Researcher: The target is the P27 family phage terminase small subunit from Bacillus toyonensis.

Target sequence: NHYVDLIQDYLSLWDLKCILVDDIEETGIKVSGMHGPKSNPSINDLHKTNDRMIKILDALGLEASAEEKKGPSKPVRSARDLT

Starting minibinder: MSESDREELQEVLQKLRELHERLVAVIKALLRVRRRDSDDDDDDDDDDDDLEAAYQAYAAAMQAAEGVGSLKEIRALQRQGRSLLREVLEELSS

The two are predicted to dock like this:
């Protein structure tokens, strides 16, 4: 089931996101590095995780939109029709 | 905390808020598709209602946290979002 696979992947990334957010809150934006303060590595990892999660959400959204269009649809004549 | 630290934190918070808002929209679309497939029975307050309730609770929490300004607020939303995702997975896997 395509939806199940996507949601399972998303949930795994959700858990990773939670771990990264916890680390940033507890450790802070900067950490001690060998050459002075540096950005917490969890921040970059979180940005990468968020990007991957957005791609999965886009895929789920496209699949859901395609499923809605399979049924009969009425012509769009209301405020947003023709555009 | 420096100005650059503050700006970096705000970027993190903004991206997390956008991710959680996008999740609301996607789950809403998935629920509409599933409702269409099972609309004939007298199905009041069934498992589908539990999933709908979880979605409504999460969407309401997102609205109440408009202007999310802390990682603590994000952590609270993450718990509700995880519960929602588990309900969605169970519904689709059954």

All structures and binding outcomes here are computed predictions, not measurements.

What happens with Glu8 to Val and Lys15 to Glu, in the binder's first helix?

Modeller: The variant ranks about the same, so the starting design remains the parent sequence. Val8 still touches target Ile29 but gives up the salt bridge to Lys30. Glu15 gains hydrogen bonds to target His47 and Asn50, yet sits near the similarly charged Asp51. Gains and costs may cancel.

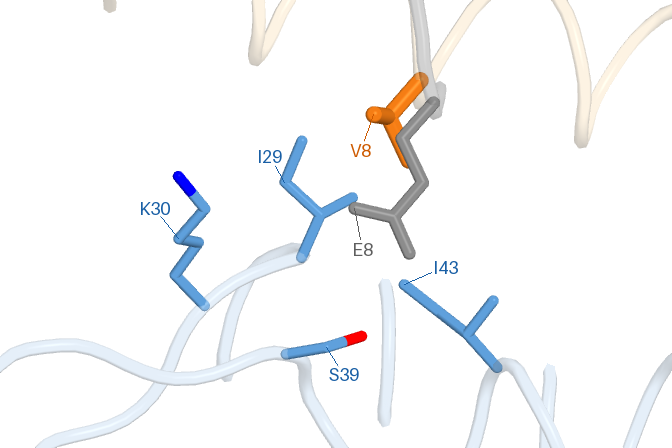
Binder Glu8 to Val, with the old side chain gray, the new one orange, and target Ile29, Lys30, Ser39 and Ile43 blue. These views use one predicted model apiece and draw its polar contacts as dashes; the text counts only contacts that most of the models share.

Researcher: And Asp5 to Glu, Leu9 to Ile and Leu16 to Met in helix 1, with Val88 to Phe in helix 3?

Modeller: That is predicted to bind worse. Glu5 loses the salt bridge to target Lys30, and Met16 lacks leucine's hydrophobic contacts with target Val21 and Leu46. Either loss could matter, while Ile9 and Phe88 reach nothing new.

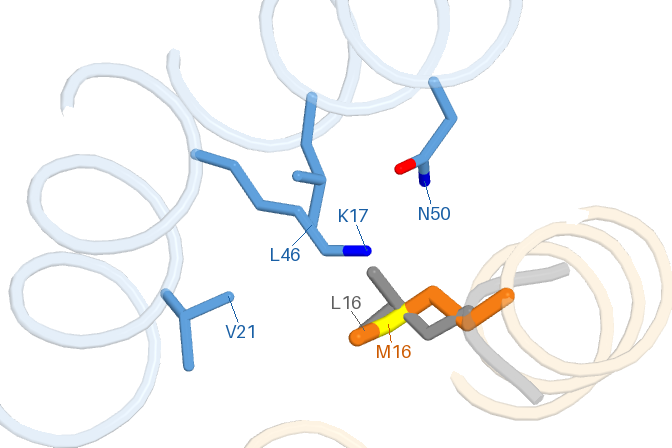
Binder Leu16 to Met beside target Lys17, Val21 and Leu46.

Researcher: What about Lys28 to Ala in helix 1 and Gln78 to Asp in helix 3?

Modeller: This ranks better and becomes the parent sequence. Gln78 formed a hydrogen bond with target Lys17; the negative Asp78 makes a salt bridge there and hydrogen-bonds to target Trp14. Position 28 has no consistent contact either way, so charge pairing is the likelier explanation, though neither replacement is tested alone.

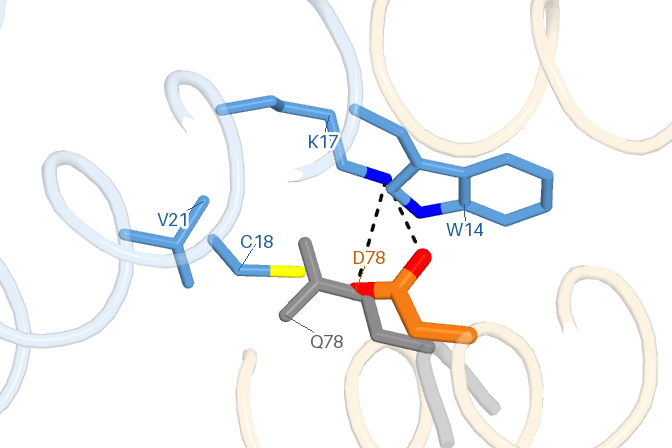
Binder Gln78 to Asp near target Trp14, Lys17 and Cys18.

Researcher: How do Leu19 to Trp and Leu23 to Met fare, midway along helix 1?

Modeller: They make a far poorer predicted binder. Met23 keeps leucine's partners, but Trp19 trades target Asn50 and Ile54 for Trp14 and Lys17, and binder His20 loses its own contact with that tryptophan. The bulky ring may crowd its neighbors.

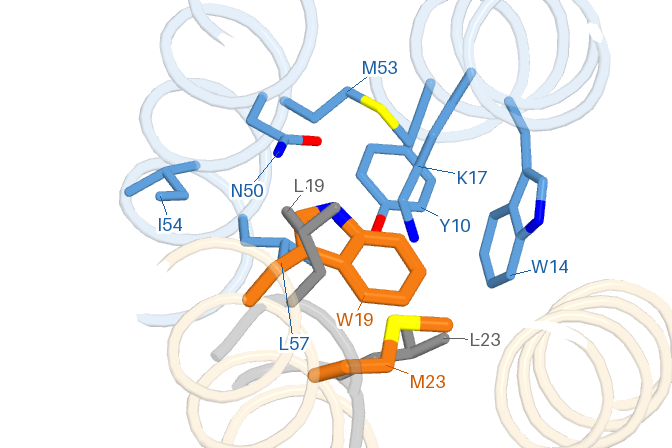
Binder Leu19 to Trp and Leu23 to Met among target Tyr10, Trp14, Met53 and Leu57.

Researcher: And Val33 to Ile, late in helix 1, with Leu92 to Phe, late in helix 3?

Modeller: The pair is predicted to bind better, and both carry forward. Ile33 adds target Ala64 to its contacts with Glu67 and Glu68. Phe92 rests against target Tyr3, which leucine only grazed. Both larger side chains plausibly fill spare room.

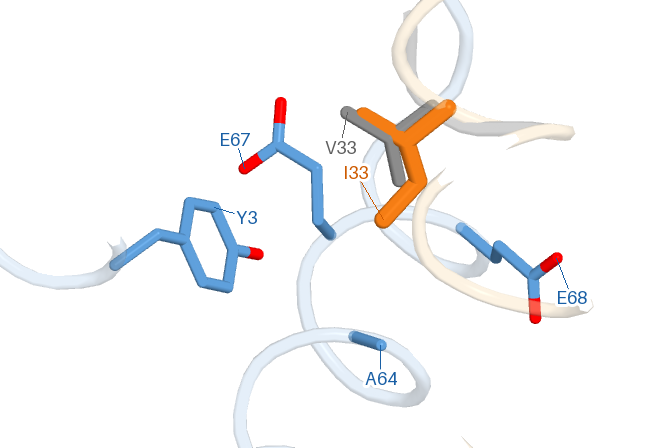
Binder Val33 to Ile beside target Ala64, Glu67 and Glu68.

Researcher: What about Leu9 to Trp, Val12 to Phe and Ile33 to Phe in helix 1, plus Arg86 to Gln in helix 3?

Modeller: The variant ranks worse. Trp9 reaches target Ile24 and Phe12 reaches target Leu46, but Phe33 loses target Ala64 and Glu68, and Gln86 largely withdraws from target Leu11. Binder Glu8 also loses contacts, suggesting that the rings disturb the surrounding fit.

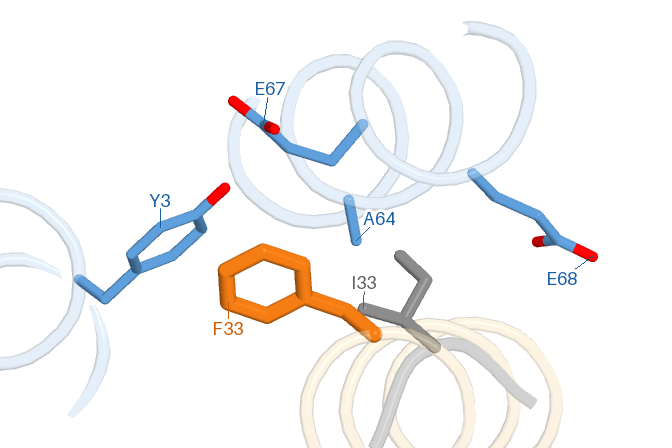
Binder Ile33 to Phe near target Tyr3, Ala64, Glu67 and Glu68.

Researcher: What comes of Arg22 to Lys in helix 1 and Ser83 to Glu in helix 3?

Modeller: That design is predicted to bind more weakly. Lys22 preserves the salt bridge to target Asp58 and adds contact with Ile54 and Leu57, while position 83 stays off the interface. These contacts don't explain the decline, though binder Asp78 and Leu85 both lose interactions with target Trp14.

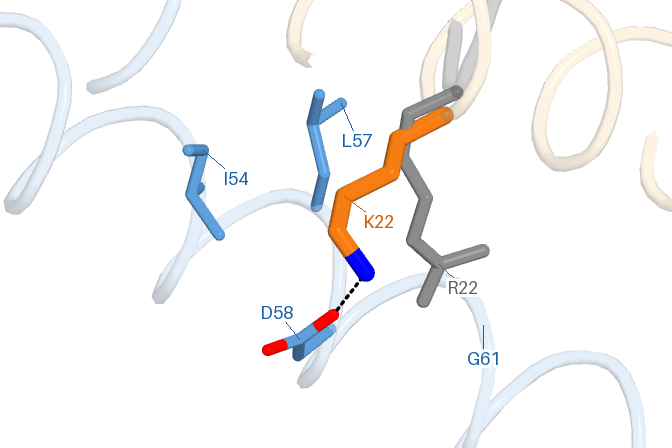
Binder Arg22 to Lys beside target Ile54, Leu57 and Asp58.

Researcher: And Leu85 to Met with Leu89 to Glu, both in helix 3?

Modeller: This is a poorer predicted binder. Met85 no longer meets target Trp14. Glu89 hydrogen-bonds to target Gln8 but loses Val4, and placing a charge against the target's nonpolar Ile7 probably carries a cost in shedding water.

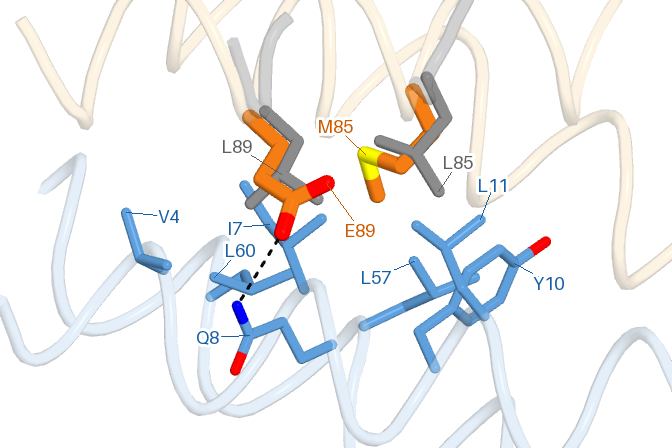
Binder Leu85 to Met and Leu89 to Glu along target Val4, Ile7, Gln8 and Leu11.

Researcher: How about Leu23 to Pro in helix 1 and Leu71 to Trp in helix 3?

Modeller: Together they rank worse. Pro23 retains target Leu57 but loses the aromatic Tyr10 and Trp14. Proline also lacks the backbone hydrogen that helical bonding needs, so it may distort the helix. Trp71 adds contact with target Ile24, apparently without compensating.

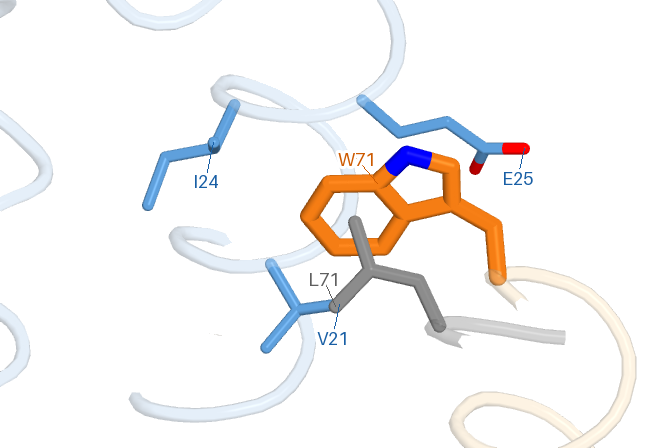
Binder Leu71 to Trp against target Val21, Ile24 and Glu25.

Researcher: And Leu9 to Ile and Leu19 to Asn, with Asp37 to Glu and Asp39 to Glu in the loop after helix 1?

Modeller: Predicted binding is essentially unchanged, and the parent sequence stays. Asn19, close to leucine in shape, keeps the same neighbors and hydrogen-bonds to target Tyr10 and Asn50, which may offset burying a polar group. Ile9 and the loop replacements gain no partners.

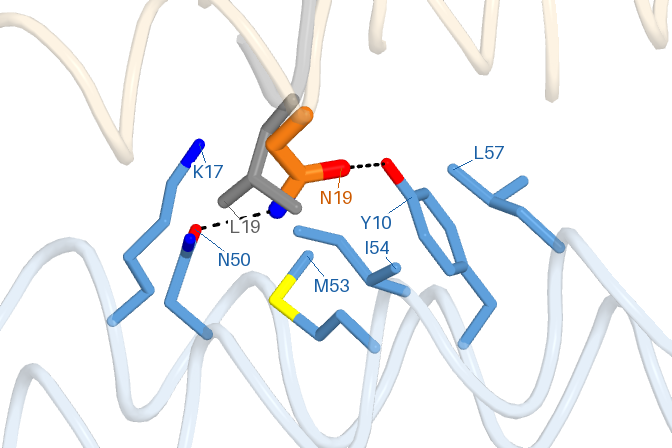
Binder Leu19 to Asn among target Tyr10, Asn50, Met53 and Ile54.

Researcher: What about Leu19 to Ile with Asp39 to Trp?

Modeller: That variant is predicted to bind worse. Ile19 meets the same target residues as leucine, and Trp39 only brushes target Pro72, so the cause is unclear. Elsewhere, binder Asp78 and Leu85 lose interactions with target Trp14, possibly reflecting a shifted fit.

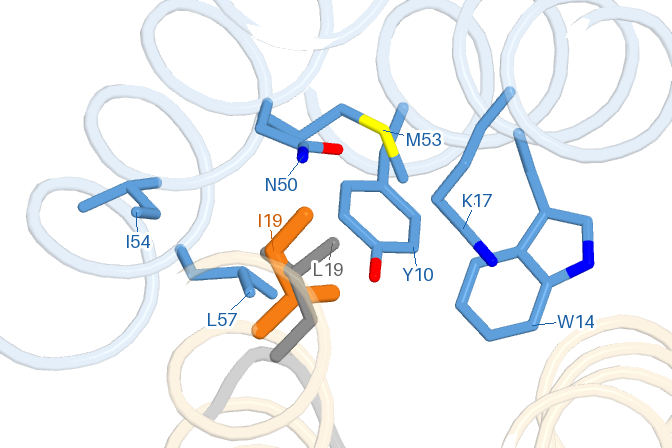
Binder Leu19 to Ile near target Asn50, Met53 and Ile54.

Researcher: Suppose helix 1 takes Arg32 to Met and Ile33 to Leu, and helix 3 takes Arg75 to Leu and Arg86 to Gln?

Modeller: The result ranks far worse. Arg32's salt bridge to target Glu68 disappears, as do Arg75's to target Asp22 and Glu25. Leu75 meets target Cys18 and Val21 instead, Leu33 shifts to target Tyr3, and Gln86 scarcely reaches target Leu11. Losing charge pairs on this acidic surface probably contributes.

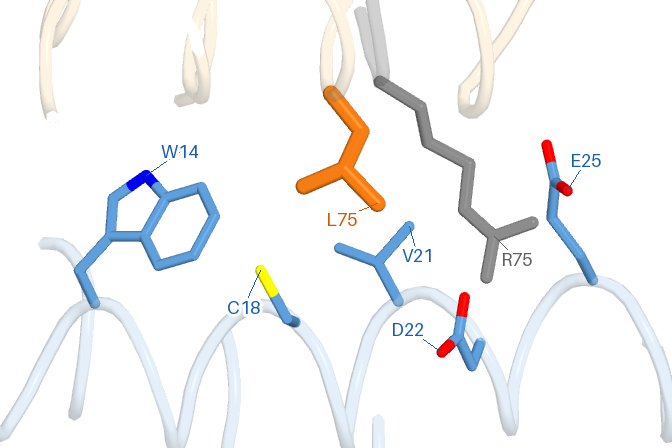
Binder Arg75 to Leu beside target Cys18, Val21, Asp22 and Glu25.

Researcher: And Leu16 to Ile, Arg22 to Lys, Leu71 to Met and Asp78 to Asn?

Modeller: This is a much poorer predicted binder. Ile16 loses target Lys17 and Val21, and neutral Asn78 offers that lysine a hydrogen bond in place of a salt bridge. These losses may outweigh the nonpolar contacts that Lys22 and Met71 add.

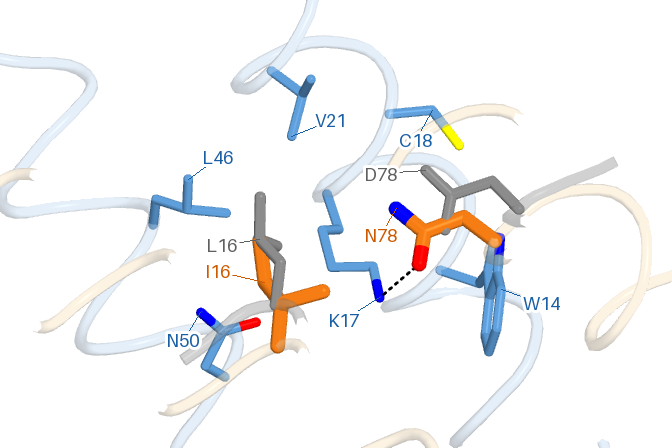
Binder Asp78 to Asn and Leu16 to Ile around target Trp14, Lys17 and Val21.

Researcher: What about Glu8 to Val, Val12 to Ile and Lys15 to Glu, with Ile74 to Phe in helix 3?

Modeller: The variant is predicted to bind more tightly and becomes the parent sequence. Ile12 settles against target Ile43 and Leu46, which valine hardly reached. Val8 touches target Ile29 and Ile43, Glu15 hydrogen-bonds to target His47 and Asn50, and Phe74 has no lasting target contact. Val8 and Glu15 together made little difference earlier, which points toward Ile12, but Phe74 or the combination could matter too.

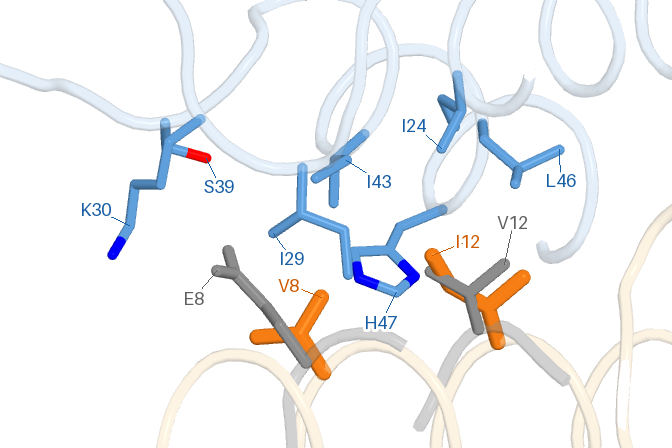
Binder Glu8 to Val and Val12 to Ile near target Ile29, Ile43 and Leu46.

Researcher: How do Leu16 to Asp and His20 to Phe fare, a turn apart in helix 1?

Modeller: They rank far worse. Asp16 forms a salt bridge with target Lys17 but abandons Val21, and Phe20 only skims target Trp14, where histidine sat closely. A new charge pair seems a poor exchange for that packing.

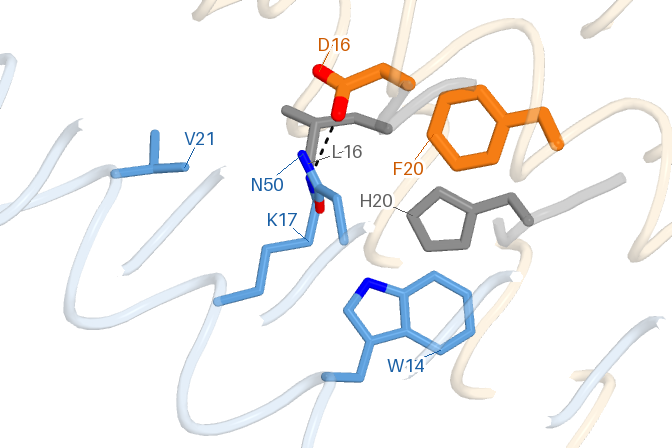
Binder Leu16 to Asp and His20 to Phe beside target Trp14, Lys17 and Val21.

Researcher: And Asp5 to Met, Arg22 to Tyr, Val88 to Ser and Leu89 to Phe?

Modeller: That combination is predicted to bind much more weakly. Met5 cannot form the salt bridge to target Lys30, and Tyr22 replaces the one to target Asp58 with a hydrogen bond. Ser88 loses a marginal contact, while Phe89 keeps leucine's partners. The missing charges are plausible causes, though not isolated.

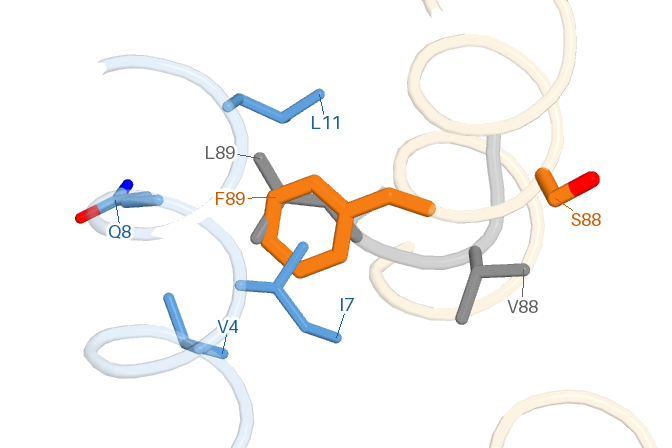
Binder Leu89 to Phe and Val88 to Ser near target Val4, Ile7 and Gln8.

Researcher: What about Leu16 to Val, Leu19 to Val, Leu71 to Phe and Leu85 to Phe?

Modeller: It ranks far worse. Val16 loses target Lys17 and Val21, and Val19 loses target Met53, probably because valine is too short. Phe71 finds no new partner, and Phe85 exchanges target Trp14 for Leu57 and Leu60.

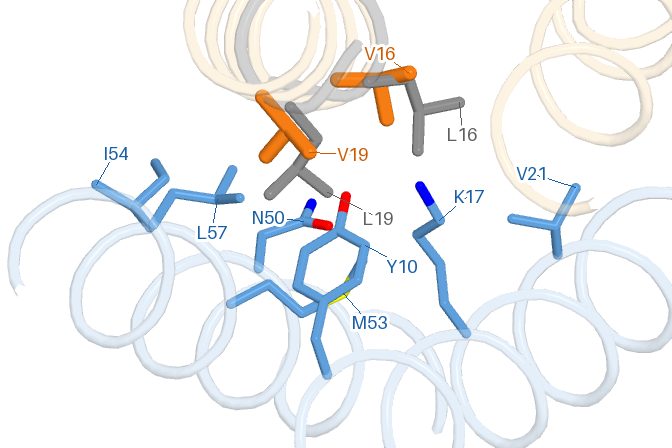
Binder Leu19 to Val and Leu16 to Val among target Lys17, Val21, Asn50 and Met53.

Researcher: And Arg22 to Lys with Arg82 to Ser in helix 3?

Modeller: The pair is predicted to bind far worse. Lys22 still pairs with target Asp58, whereas Ser82 stays against target Trp14 but loses the salt bridge to Asp15. That loss is a likely contributor, although every variant containing Lys22 has also ranked lower.

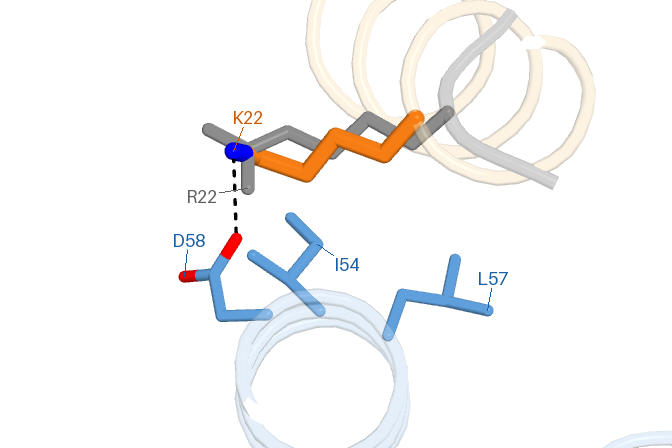
Binder Arg22 to Lys near target Ile54, Leu57 and Asp58.

Researcher: What happens with Leu89 to Ile and Ser93 to Ala, near the binder's C-terminus?

Modeller: This is a far poorer predicted binder. Ile89 keeps target Val4 and Ile7 but loses Gln8, and binder Arg86 leaves target Leu11. Ala93, like serine, only grazes target Val4. Such modest changes don't explain so large a drop.

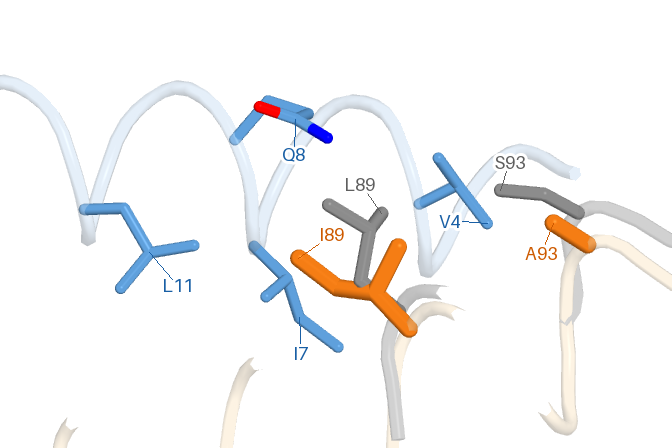
Binder Leu89 to Ile and Ser93 to Ala beside target Val4, Ile7, Gln8 and Leu11.

Researcher: Which design ranks best overall?

Modeller: The one carrying Glu8 to Val, Val12 to Ile, Lys15 to Glu, Lys28 to Ala, Val33 to Ile, Ile74 to Phe, Gln78 to Asp and Leu92 to Phe. It ranks far better than the start, and its interface is confidently predicted.

Final sequence: MSESDREVLQEILQELRELHERLVAVIAALLRIRRRDSDDDDDDDDDDDDLEAAYQAYAAAMQAAEGVGSLKEFRALDRQGRSLLREVLEEFSS

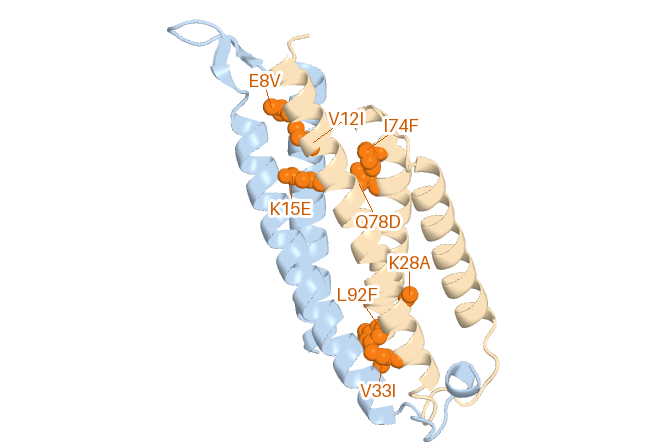
The final complex, with the target pale blue, the binder pale orange and side chains that differ from the start as orange spheres.

Researcher: What does this target want from a binder?

Modeller: The predictions favor a largely hydrophobic face across helices 1 and 3. Binder leucines 16, 19, 23, 85 and 89 cover target Val21, Met53, Tyr10, Trp14 and Ile7. Modest enlargement appears welcome toward the ends, with binder Ile12 against target Ile43 and Leu46, Ile33 against target Ala64, and Phe92 against target Tyr3.

They also favor complementary charges around that face: binder Asp5 and Asp78 opposite target Lys30 and Lys17, and arginines 22, 32, 75 and 82 opposite target Asp58, Glu68, the Asp22 and Glu25 pair, and Asp15, respectively.

Since replacements came in groups, individual preferences remain inferences. Still, the predictions argue against removing those salt bridges, putting proline in helix 1, or placing large rings at 19 or 33. Even conservative swaps of the central leucines accompany poorer rankings. The tolerated exception is Asn19, which keeps roughly leucine's shape and finds hydrogen-bond partners on the target.